# Shaping a minibinder for a GIY-YIG catalytic domain

An arginine projects from a helix in the middle of this site, with glycine-rich loops to one side and a patch of phenylalanine and valine to the other. The target is a GIY-YIG catalytic domain-containing protein from Microbacteriaceae, and the binder is a helical protein of 70 residues. All structures and binding outcomes here are computed predictions, not measurements.

Target sequence: MNLLKESSFRPAGDIDADVPNEFGVYAIRLRVGSSLPEPFESHLASRRSRLVYLGKATSLSKRMLGNELRGRGHGTFFRSIGAVLGYRPAAGSLVGKANQYNFSFVAKDRARIVAWINAHLEVSWAIVPQTDVRAVEKALILEHLPLLNREGNPLALAELDTLRIECRTIAGGLSTSAL

Starting binder: VNLKEYGLEEPEFQHDYLHDGLKDGIPPERFEGVLNALHDEGLITDQEYAFHQADLAEAKARAEAEAKAQ

Predicted structure:
Amino acid sequence: MNLLKESSFRPAGDIDADVPNEFGVYAIRLRVGSSLPEPFESHLASRRSRLVYLGKATSLSKRMLGNELRGRGHGTFFRSIGAVLGYRPAAGSLVGKANQYNFSFVAKDRARIVAWINAHLEVSWAIVPQTDVRAVEKALILEHLPLLNREGNPLALAELDTLRIECRTIAGGLSTSAL
Amino acid sequence: VNLKEYGLEEPEFQHDYLHDGLKDGIPPERFEGVLNALHDEGLITDQEYAFHQADLAEAKARAEAEAKAQ
């Protein structure tokens, strides 16, 4: 599997026609010369790689491309990177919705986040059979300790948790104390 | 489960819900209802259904273990 080979990474803006509708795993890294807001830049600088996220997908075209890189439905990575960059959803935007966990950014901010992703991130993917994809992702996260992964990552960042809770609170209009 | 009520009429929101819902704190019972509804309506394949059922089973086991610890 060539997922993390240097030659496998492509600018995030250049891939749309090539992303298959297949089960697989994907890797996202910060381009050389780009930076993240603090404290995330300092955390990344202390790592052995510029890996920001590793994910799995039942469809690379829908999950990796659509949800994560283009903000369609707002995947976990898309929500995380938007919050890291300082974006917040509109106050109360989830009020009255049955799903109180799926915050999203307003369309103008979504477009800005997509533009930033295309300018500053590179992506690689590998087709992986359904039966293997969960174990492959878990092993890669544990070995490579990507910056923004939470589950299965010994170096998961509490600062990211704080940002995501803030976004959910703003969008929900009700504090997490209502839980 | 009423998919319209959950804001899950569009495929990209369906896909996002299934990949992230349990990690984001959706209760397993609610997740199960959505997963079954999507499958029953032919909106996800048998392979996708089986894939997400593994996550659901793990979440149910964790909830059961937490209940016994109390």
């Amino acid at each position: 599997m060539n997922l993390l080979k240097e030659s496998s990474f492509r600018p995030a803006g250049d891939i749309d026609a090539d992303v298959p509708n297949e089960f697989g795993v994907y890797a996202i890294r910060l381009r050389v010369g780009s930076s993240l807001p603090e404290p995330f830049e300092s955390h990344l600088a202390s790592r052995r790689s510029r890996l920001v996220y590793l994910g799995k997908a039942t469809s690379l075209s829908k999950r990796m491309l659509g949800n994560e890189l283009r903000g369609r439905g707002h995947g976990t990575f898309f929500r995380s990177i938007g919050a890291v960059l300082g974006y917040r959803p509109a106050a109360g935007s989830l009020v009255g919705k049955a799903n109180q966990y799926n915050f999203s950014f307003v369309a103008k901010d979504r477009a800005r986040i997509v533009a930033w992703i295309n300018a500053h991130l590179e992506v690689s993917w590998a087709i992986v059979p359904q039966t293997d994809v969960r174990a492959v992702e878990k092993a890669l996260i544990l070995e490579h300790l990507p910056l923004l992964n939470r589950e299965g990552n010994p170096l998961a960042l509490a600062e990211l948790d704080t940002l995501r809770i803030e976004c959910r609170t703003i969008a929900g209009g009700l504090s997490t104390s209502a839980l | 489960v009423n998919l319209k009520e959950y804001g899950l009429e569009e495929p990209e929101f369906q896909h996002d819900y299934l990949h992230d819902g349990l990690k984001d704190g959706i209760p397993p019972e609610r997740f199960e209802g959505v997963l079954n509804a999507l499958h029953d309506e032919g909106l996800i394949t048998d392979q996708e259904y089986a894939f997400h059922q593994a996550d659901l089973a793990e979440a149910k086991a964790r909830a059961e273990a937490e209940a016994k610890a109390q």

That arginine is R63. The binder's first helix runs past it, with aspartates at positions 16, 20 and 24 facing the target's arginines, while the third helix lies against F23, V133 and R134. Throughout, "position" refers to the binder, and names such as R63 belong to the target unless marked otherwise. Each candidate is compared with the working design, the best one so far.

## E to D at position 5, E to L at position 12

This variant is predicted to engage the target less strongly than the starting design, which stays in place. Position 5, in a loop, only grazes A98 either way. In the first helix, leucine at position 12 keeps the backbone hydrogen bond to N67 and adds packing on K62. However, it removes a negative charge beside R72, which may be the cost.

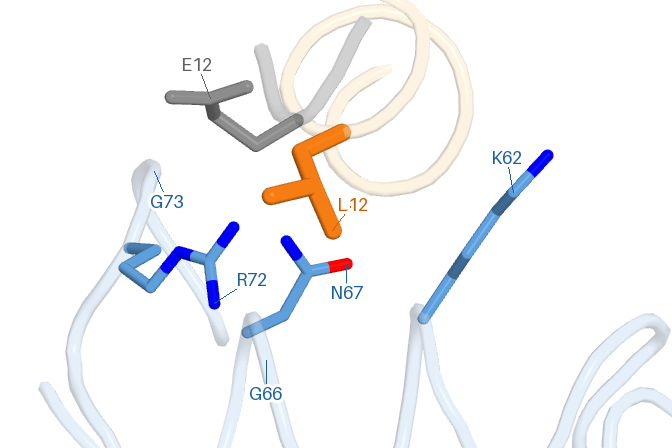
E to L at position 12 near K62, N67 and R72, with the old side chain gray, the new one orange and target residues blue. These views use one predicted model apiece and draw its polar contacts as dashes; the text follows the consensus of the predictions, so the two can differ.

## H to Q at position 19, E to P at position 48

These mutations yield a looser predicted binder and are dropped. Glutamine at position 19 hydrogen bonds to the backbone of both K56 and T58, where histidine bonds only to T58. Position 48 hardly meets the target, but proline lacks the amide hydrogen a helix needs, so it may disturb the third helix.

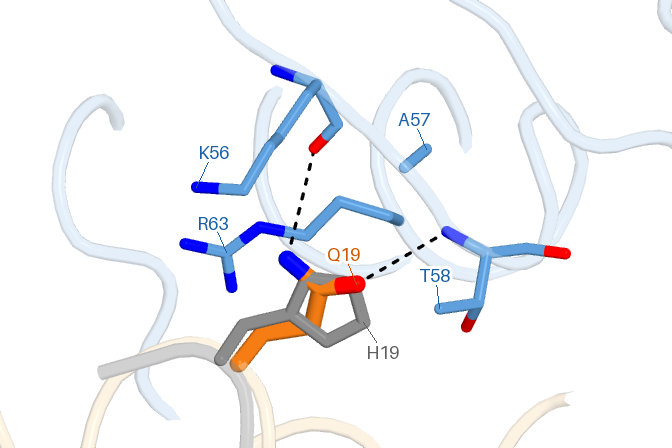
H to Q at position 19, with K56, T58 and R63.

## F to N at position 13, H to D at position 19

With this pair, the binder ends up binding far worse in the model, and no reliable pose emerges. The rejected candidate gives up the phenylalanine resting on G73 and the histidine touching T58 and R63. Short polar replacements may be unable to fill either space.

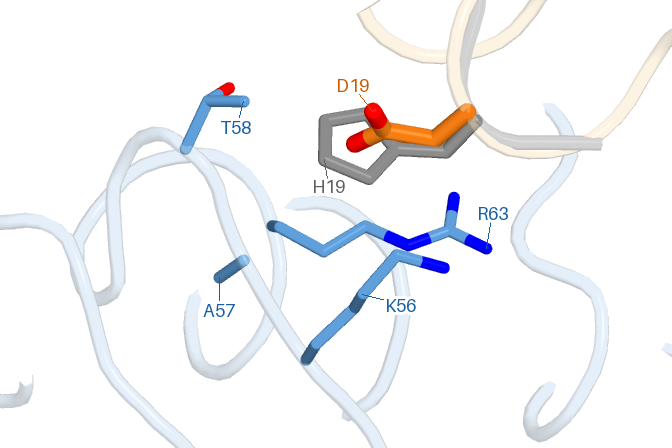
H to D at position 19, with K56, T58 and R63.

## H to Y at position 19, I to Y at position 26

The double tyrosine variant is predicted to engage far less strongly and is discarded. Tyrosine at position 19 hydrogen bonds to T58 and lies against A57 and R63. In the loop after the first helix, tyrosine at position 26 keeps Y101 and adds a hydrogen bond to N99. These contacts do not explain the decline, although binder D20 loses its packing on T76.

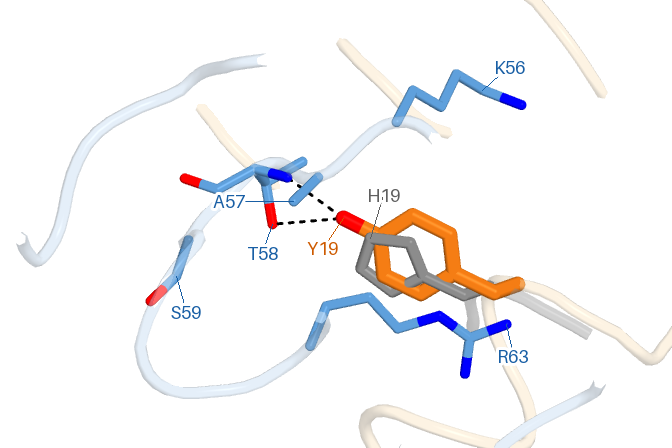
H to Y at position 19, with A57, T58 and R63.

## F to V at position 13, H to Y at position 19

Applied together, these yield a much looser predicted binder, so neither is kept. Valine at position 13 touches H74 instead of G73, and tyrosine again bonds to T58. Two large losses with different partners suggest that tyrosine is too bulky for position 19, though neither candidate tests it alone.

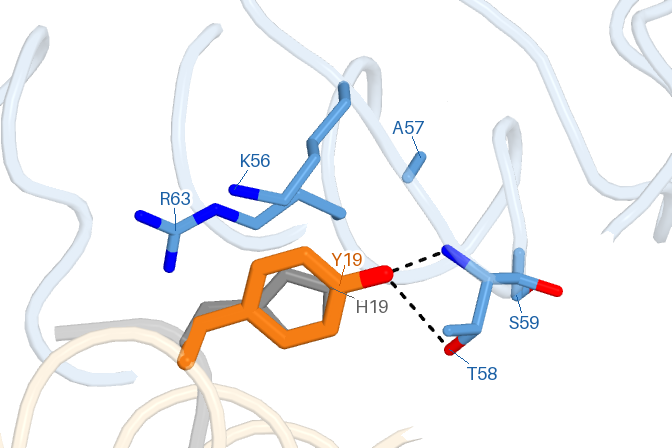
H to Y at position 19, with T58, S59 and R63.

## Q to V at position 47, A to V at position 50

With two new valines, predicted binding ends up worse, and the starting design remains. Position 47 still sits against F23 and Q130 but loses its hydrogen bonds to Q130; position 50 stays peripheral. Valine branches close to the backbone and is a poor helix former, so the pair may strain the third helix.

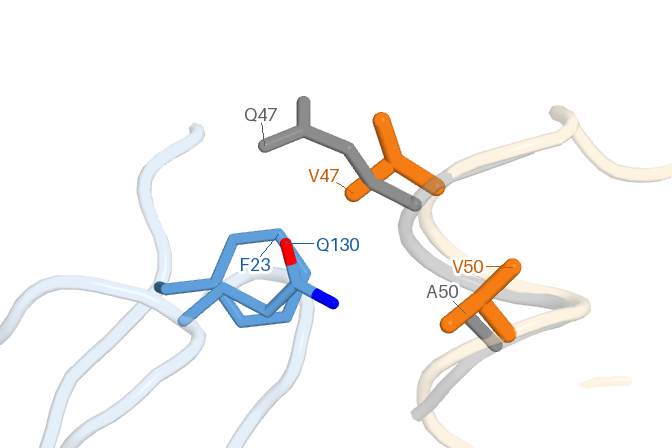
Q to V at position 47 and A to V at position 50, with F23 and Q130.

## E to Q at position 5, D to E at position 16

This variant is predicted to engage more strongly and becomes the working design. Glutamine at position 5 makes no lasting contact. Glutamate at position 16, one carbon longer than aspartate, trades a salt bridge with R63 for one with R79 and hydrogen bonds to N102 and the H74 backbone. Its reach may help, as may its greater preference for a helix.

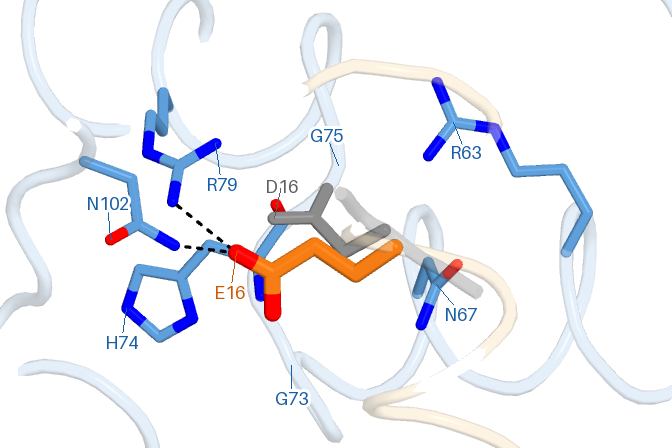
D to E at position 16, with R63, H74, R79 and N102.

## E to A at position 16, H to E at position 19

These mutations yield a tighter predicted binder, and both are carried forward. Alanine at position 16 retains only the contact with G73 and a backbone hydrogen bond to N67, so the glutamate's polar network appears dispensable here. Glutamate at position 19 bonds to both the side chain and backbone of T58, and places a negative charge beside R63, possibly compensating.

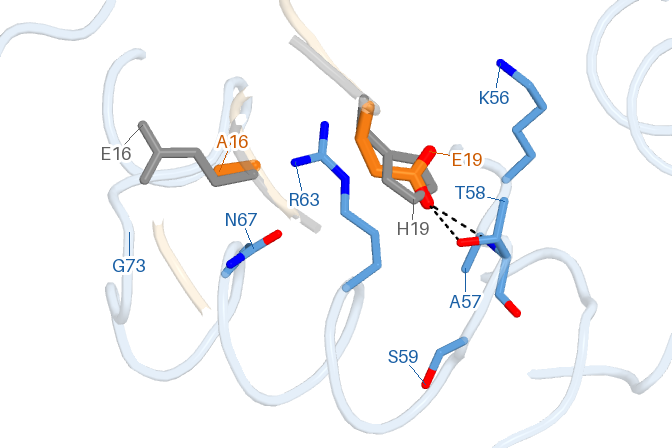
E to A at position 16 and H to E at position 19, with T58, R63, N67 and G73.

## E to Q at position 19, F to M at position 51

The binder ends up binding better in the model, and this candidate becomes the working design. Glutamine's amide can donate hydrogen bonds, and it meets the backbone of K56 and T58. Its earlier poor showing may therefore reflect the accompanying proline.

Methionine at position 51 covers F23, K56, T58, V133 and R134, as phenylalanine does, but gives up Q130 and a backbone hydrogen bond to R134. Its flexibility may let the third helix settle, since positions 48 and 52 now rest on T58. Binder K23 also gains a hydrogen bond to Y53.

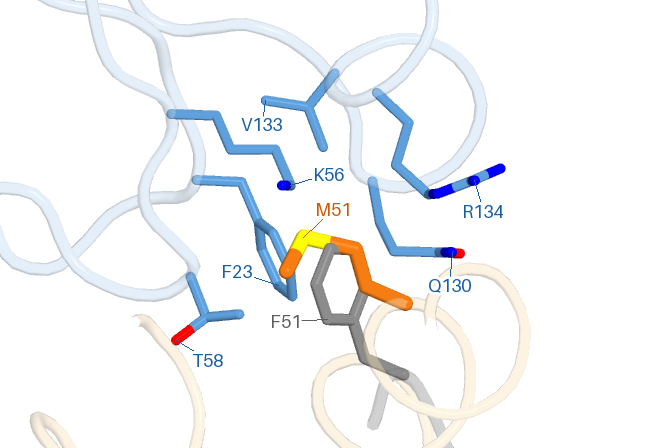
F to M at position 51, with F23, K56, T58, V133 and R134.

## D to Q at position 24, E to G at position 48

This variant is predicted to engage far less strongly, has no dependable pose and is rejected. In the working design, aspartate at position 24 pairs with R79, bonds to N99 and touches Y101; neutral glutamine cannot form that salt bridge. Glycine at position 48 removes a side chain lying on F23 and T58 and may loosen the helix.

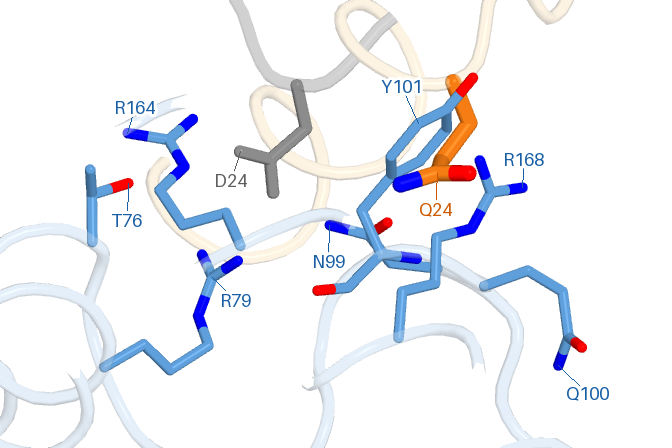
D to Q at position 24, laid onto the earlier design's pose, with R79, N99 and Y101.

## L to F at position 8, Q to L at position 47

These mutations yield a predicted binder about equivalent to the working design, which is retained. Phenylalanine at loop position 8 rests on A98 just as leucine does. Leucine at position 47 loses Q130 but keeps F23, suggesting that a helix-friendly nonpolar residue can serve there.

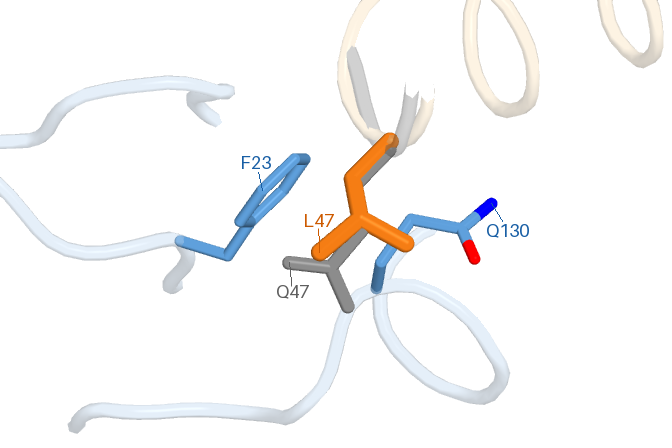
Q to L at position 47, with F23 and Q130.

## G to Q at position 25, Q to H at position 47

Here predicted binding ends up far worse, and the candidate is set aside. Glutamine at position 25 gains a hydrogen bond to R164, while histidine at position 47 loses F23. The binder shifts, pulling positions 12 and 13 away from N67, R72 and G73. The loop may need glycine's backbone freedom, or F23 may be an important support.

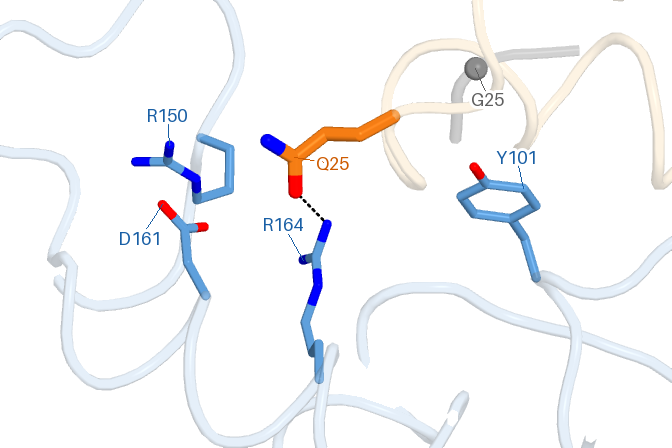
G to Q at position 25, with Y101 and R164.

## A to Q at position 54, D to A at position 55

This variant is predicted to engage far less strongly and is dropped, with no trustworthy pose to inspect. Both original residues, in the third helix, lie against R134, and the aspartate forms salt bridges with K56 and R134. Alanine removes that charge, while the larger glutamine may crowd the arginine.

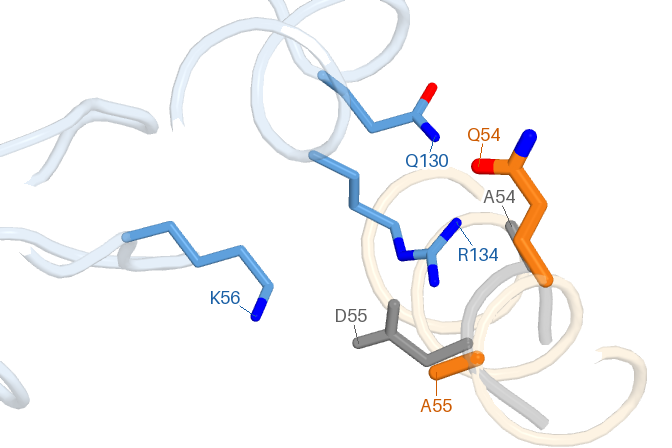
A to Q at position 54 and D to A at position 55, with K56 and R134.

## L to M at position 8, E to Q at position 12

The pair yields a looser predicted binder and is not adopted. Methionine at position 8 has no stable hold on A98, and position 17 loses A98 too. Glutamine at position 12 preserves the contacts with N67 and R72 but, like leucine earlier, lacks a charge to complement R72.

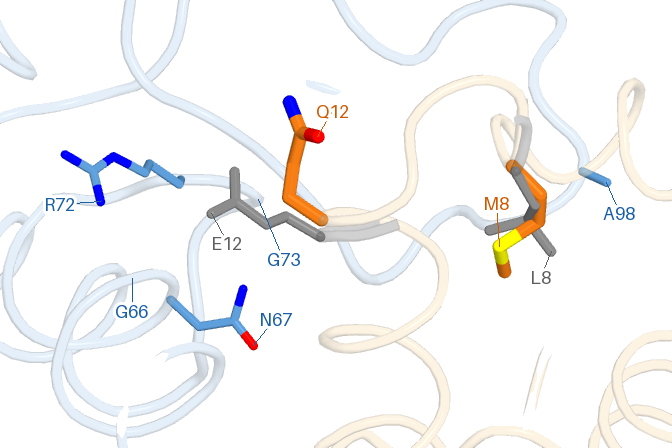
L to M at position 8 and E to Q at position 12, with N67, R72 and A98.

## L to Q at position 8, R to M at position 30

The binder ends up binding far worse in the model, so both mutations are discarded. Position 30, in the second helix, only brushes A98 before and after. Polar glutamine at position 8 leaves A98, and positions 12 and 13 lose N67, R72 and G73. Leucine may help brace this end of the interface.

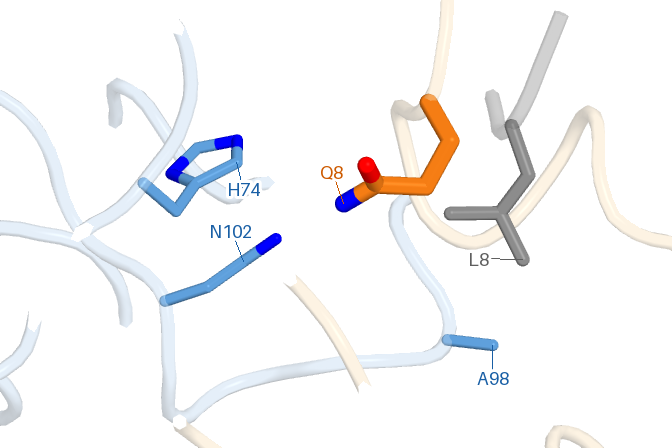
L to Q at position 8, with H74, A98 and N102.

## L to M at position 8, M to N at position 51

This variant is predicted to engage far less strongly and is rejected. Position 8 again loses A98. Asparagine at position 51 keeps only R134 of methionine's five partners, and the binder moves. Since methionine at position 8 earlier accompanies a smaller loss, the short polar asparagine probably adds to the damage.

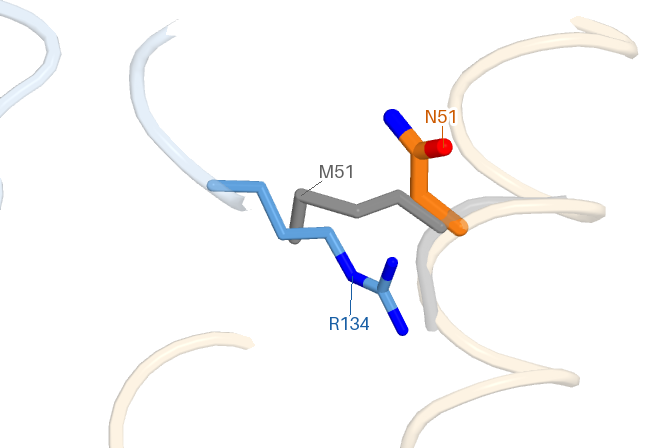
M to N at position 51 beside R134, with the old binder laid onto the new pose.

## H to Q at position 15, D to S at position 20

These first-helix mutations yield a much looser predicted binder and are not kept. Glutamine at position 15 preserves most of histidine's contacts, including the hydrogen bond to T58. Serine at position 20 hydrogen bonds to R63 and T76 but cannot replace the salt bridges to R63 and R79, making the lost charge the likelier cause.

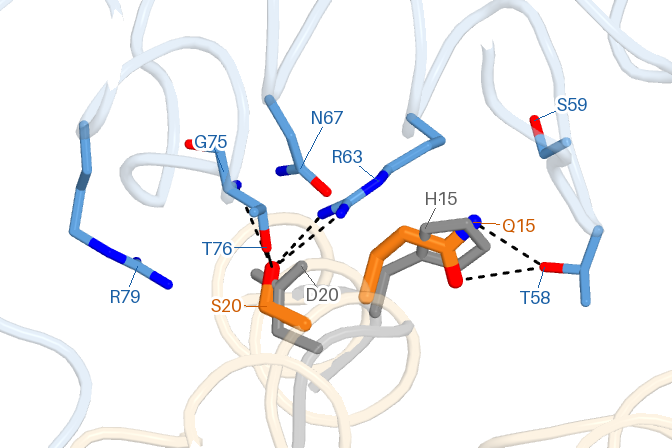
H to Q at position 15 and D to S at position 20, with T58, R63, T76 and R79.

## L to M at position 8, Y to S at position 17

Predicted binding ends up far worse, and the working design stands. Position 8 once more lets go of A98. Serine at position 17 bonds to N67 and the H74 backbone, abandoning the tyrosine's seat on A98 and N99, and positions 12 and 13 lose their contacts too. Small polar contacts seem a poor substitute for the ring.

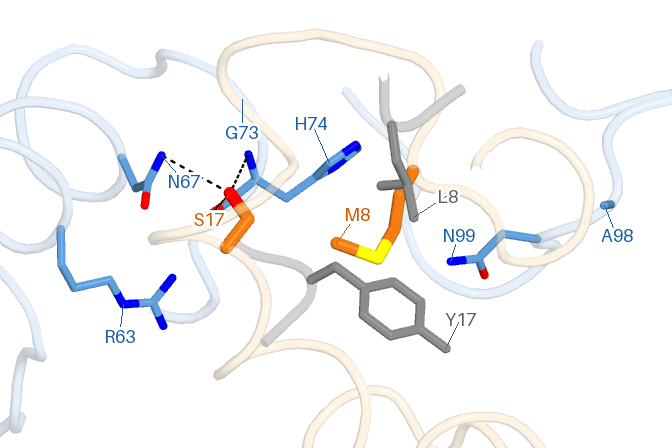
L to M at position 8 and Y to S at position 17, with N67, H74, A98 and N99.

## The final design

The best design carries E to Q at position 5, D to A at position 16, H to Q at position 19 and F to M at position 51. It is predicted to bind far better than the start, with a confidently modelled interface.

Final binder: VNLKQYGLEEPEFQHAYLQDGLKDGIPPERFEGVLNALHDEGLITDQEYAMHQADLAEAKARAEAEAKAQ

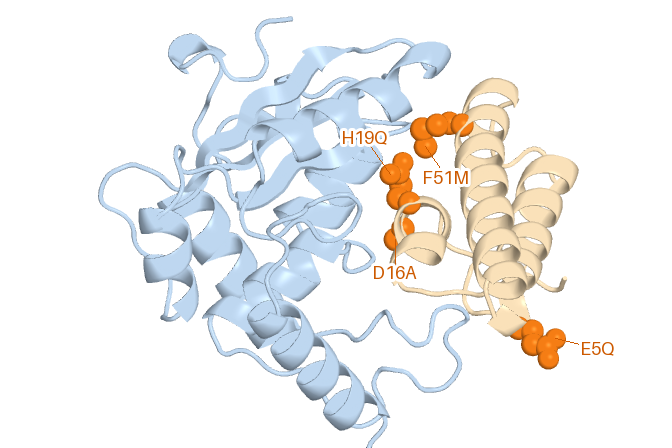
The final complex, with the target pale blue, the binder pale orange and side chains that differ from the start as orange spheres.

## What this target wants from a binder

Because the mutations come in pairs, individual preferences are inferences. The predictions favor acidic side chains facing the target's basic ones: aspartate at position 20 for R63 and R79, at position 24 for R79, and at position 55 for K56 and R134, with glutamate at position 12 beside R72.

They also favor nonpolar packing: leucine or phenylalanine at position 8 and tyrosine at position 17 against A98, phenylalanine at position 13 on G73, and methionine at position 51 across F23 and V133. Glutamine or leucine suits position 47, alanine suffices at position 16, and glutamine or glutamate supplies hydrogen bonds from position 19 to T58.

The predictions argue against neutralizing those acids, putting tyrosine at position 19, or placing small polar residues at the packing positions. Proline, glycine and valine in the third helix also look risky, as does replacing the loop glycine at position 25.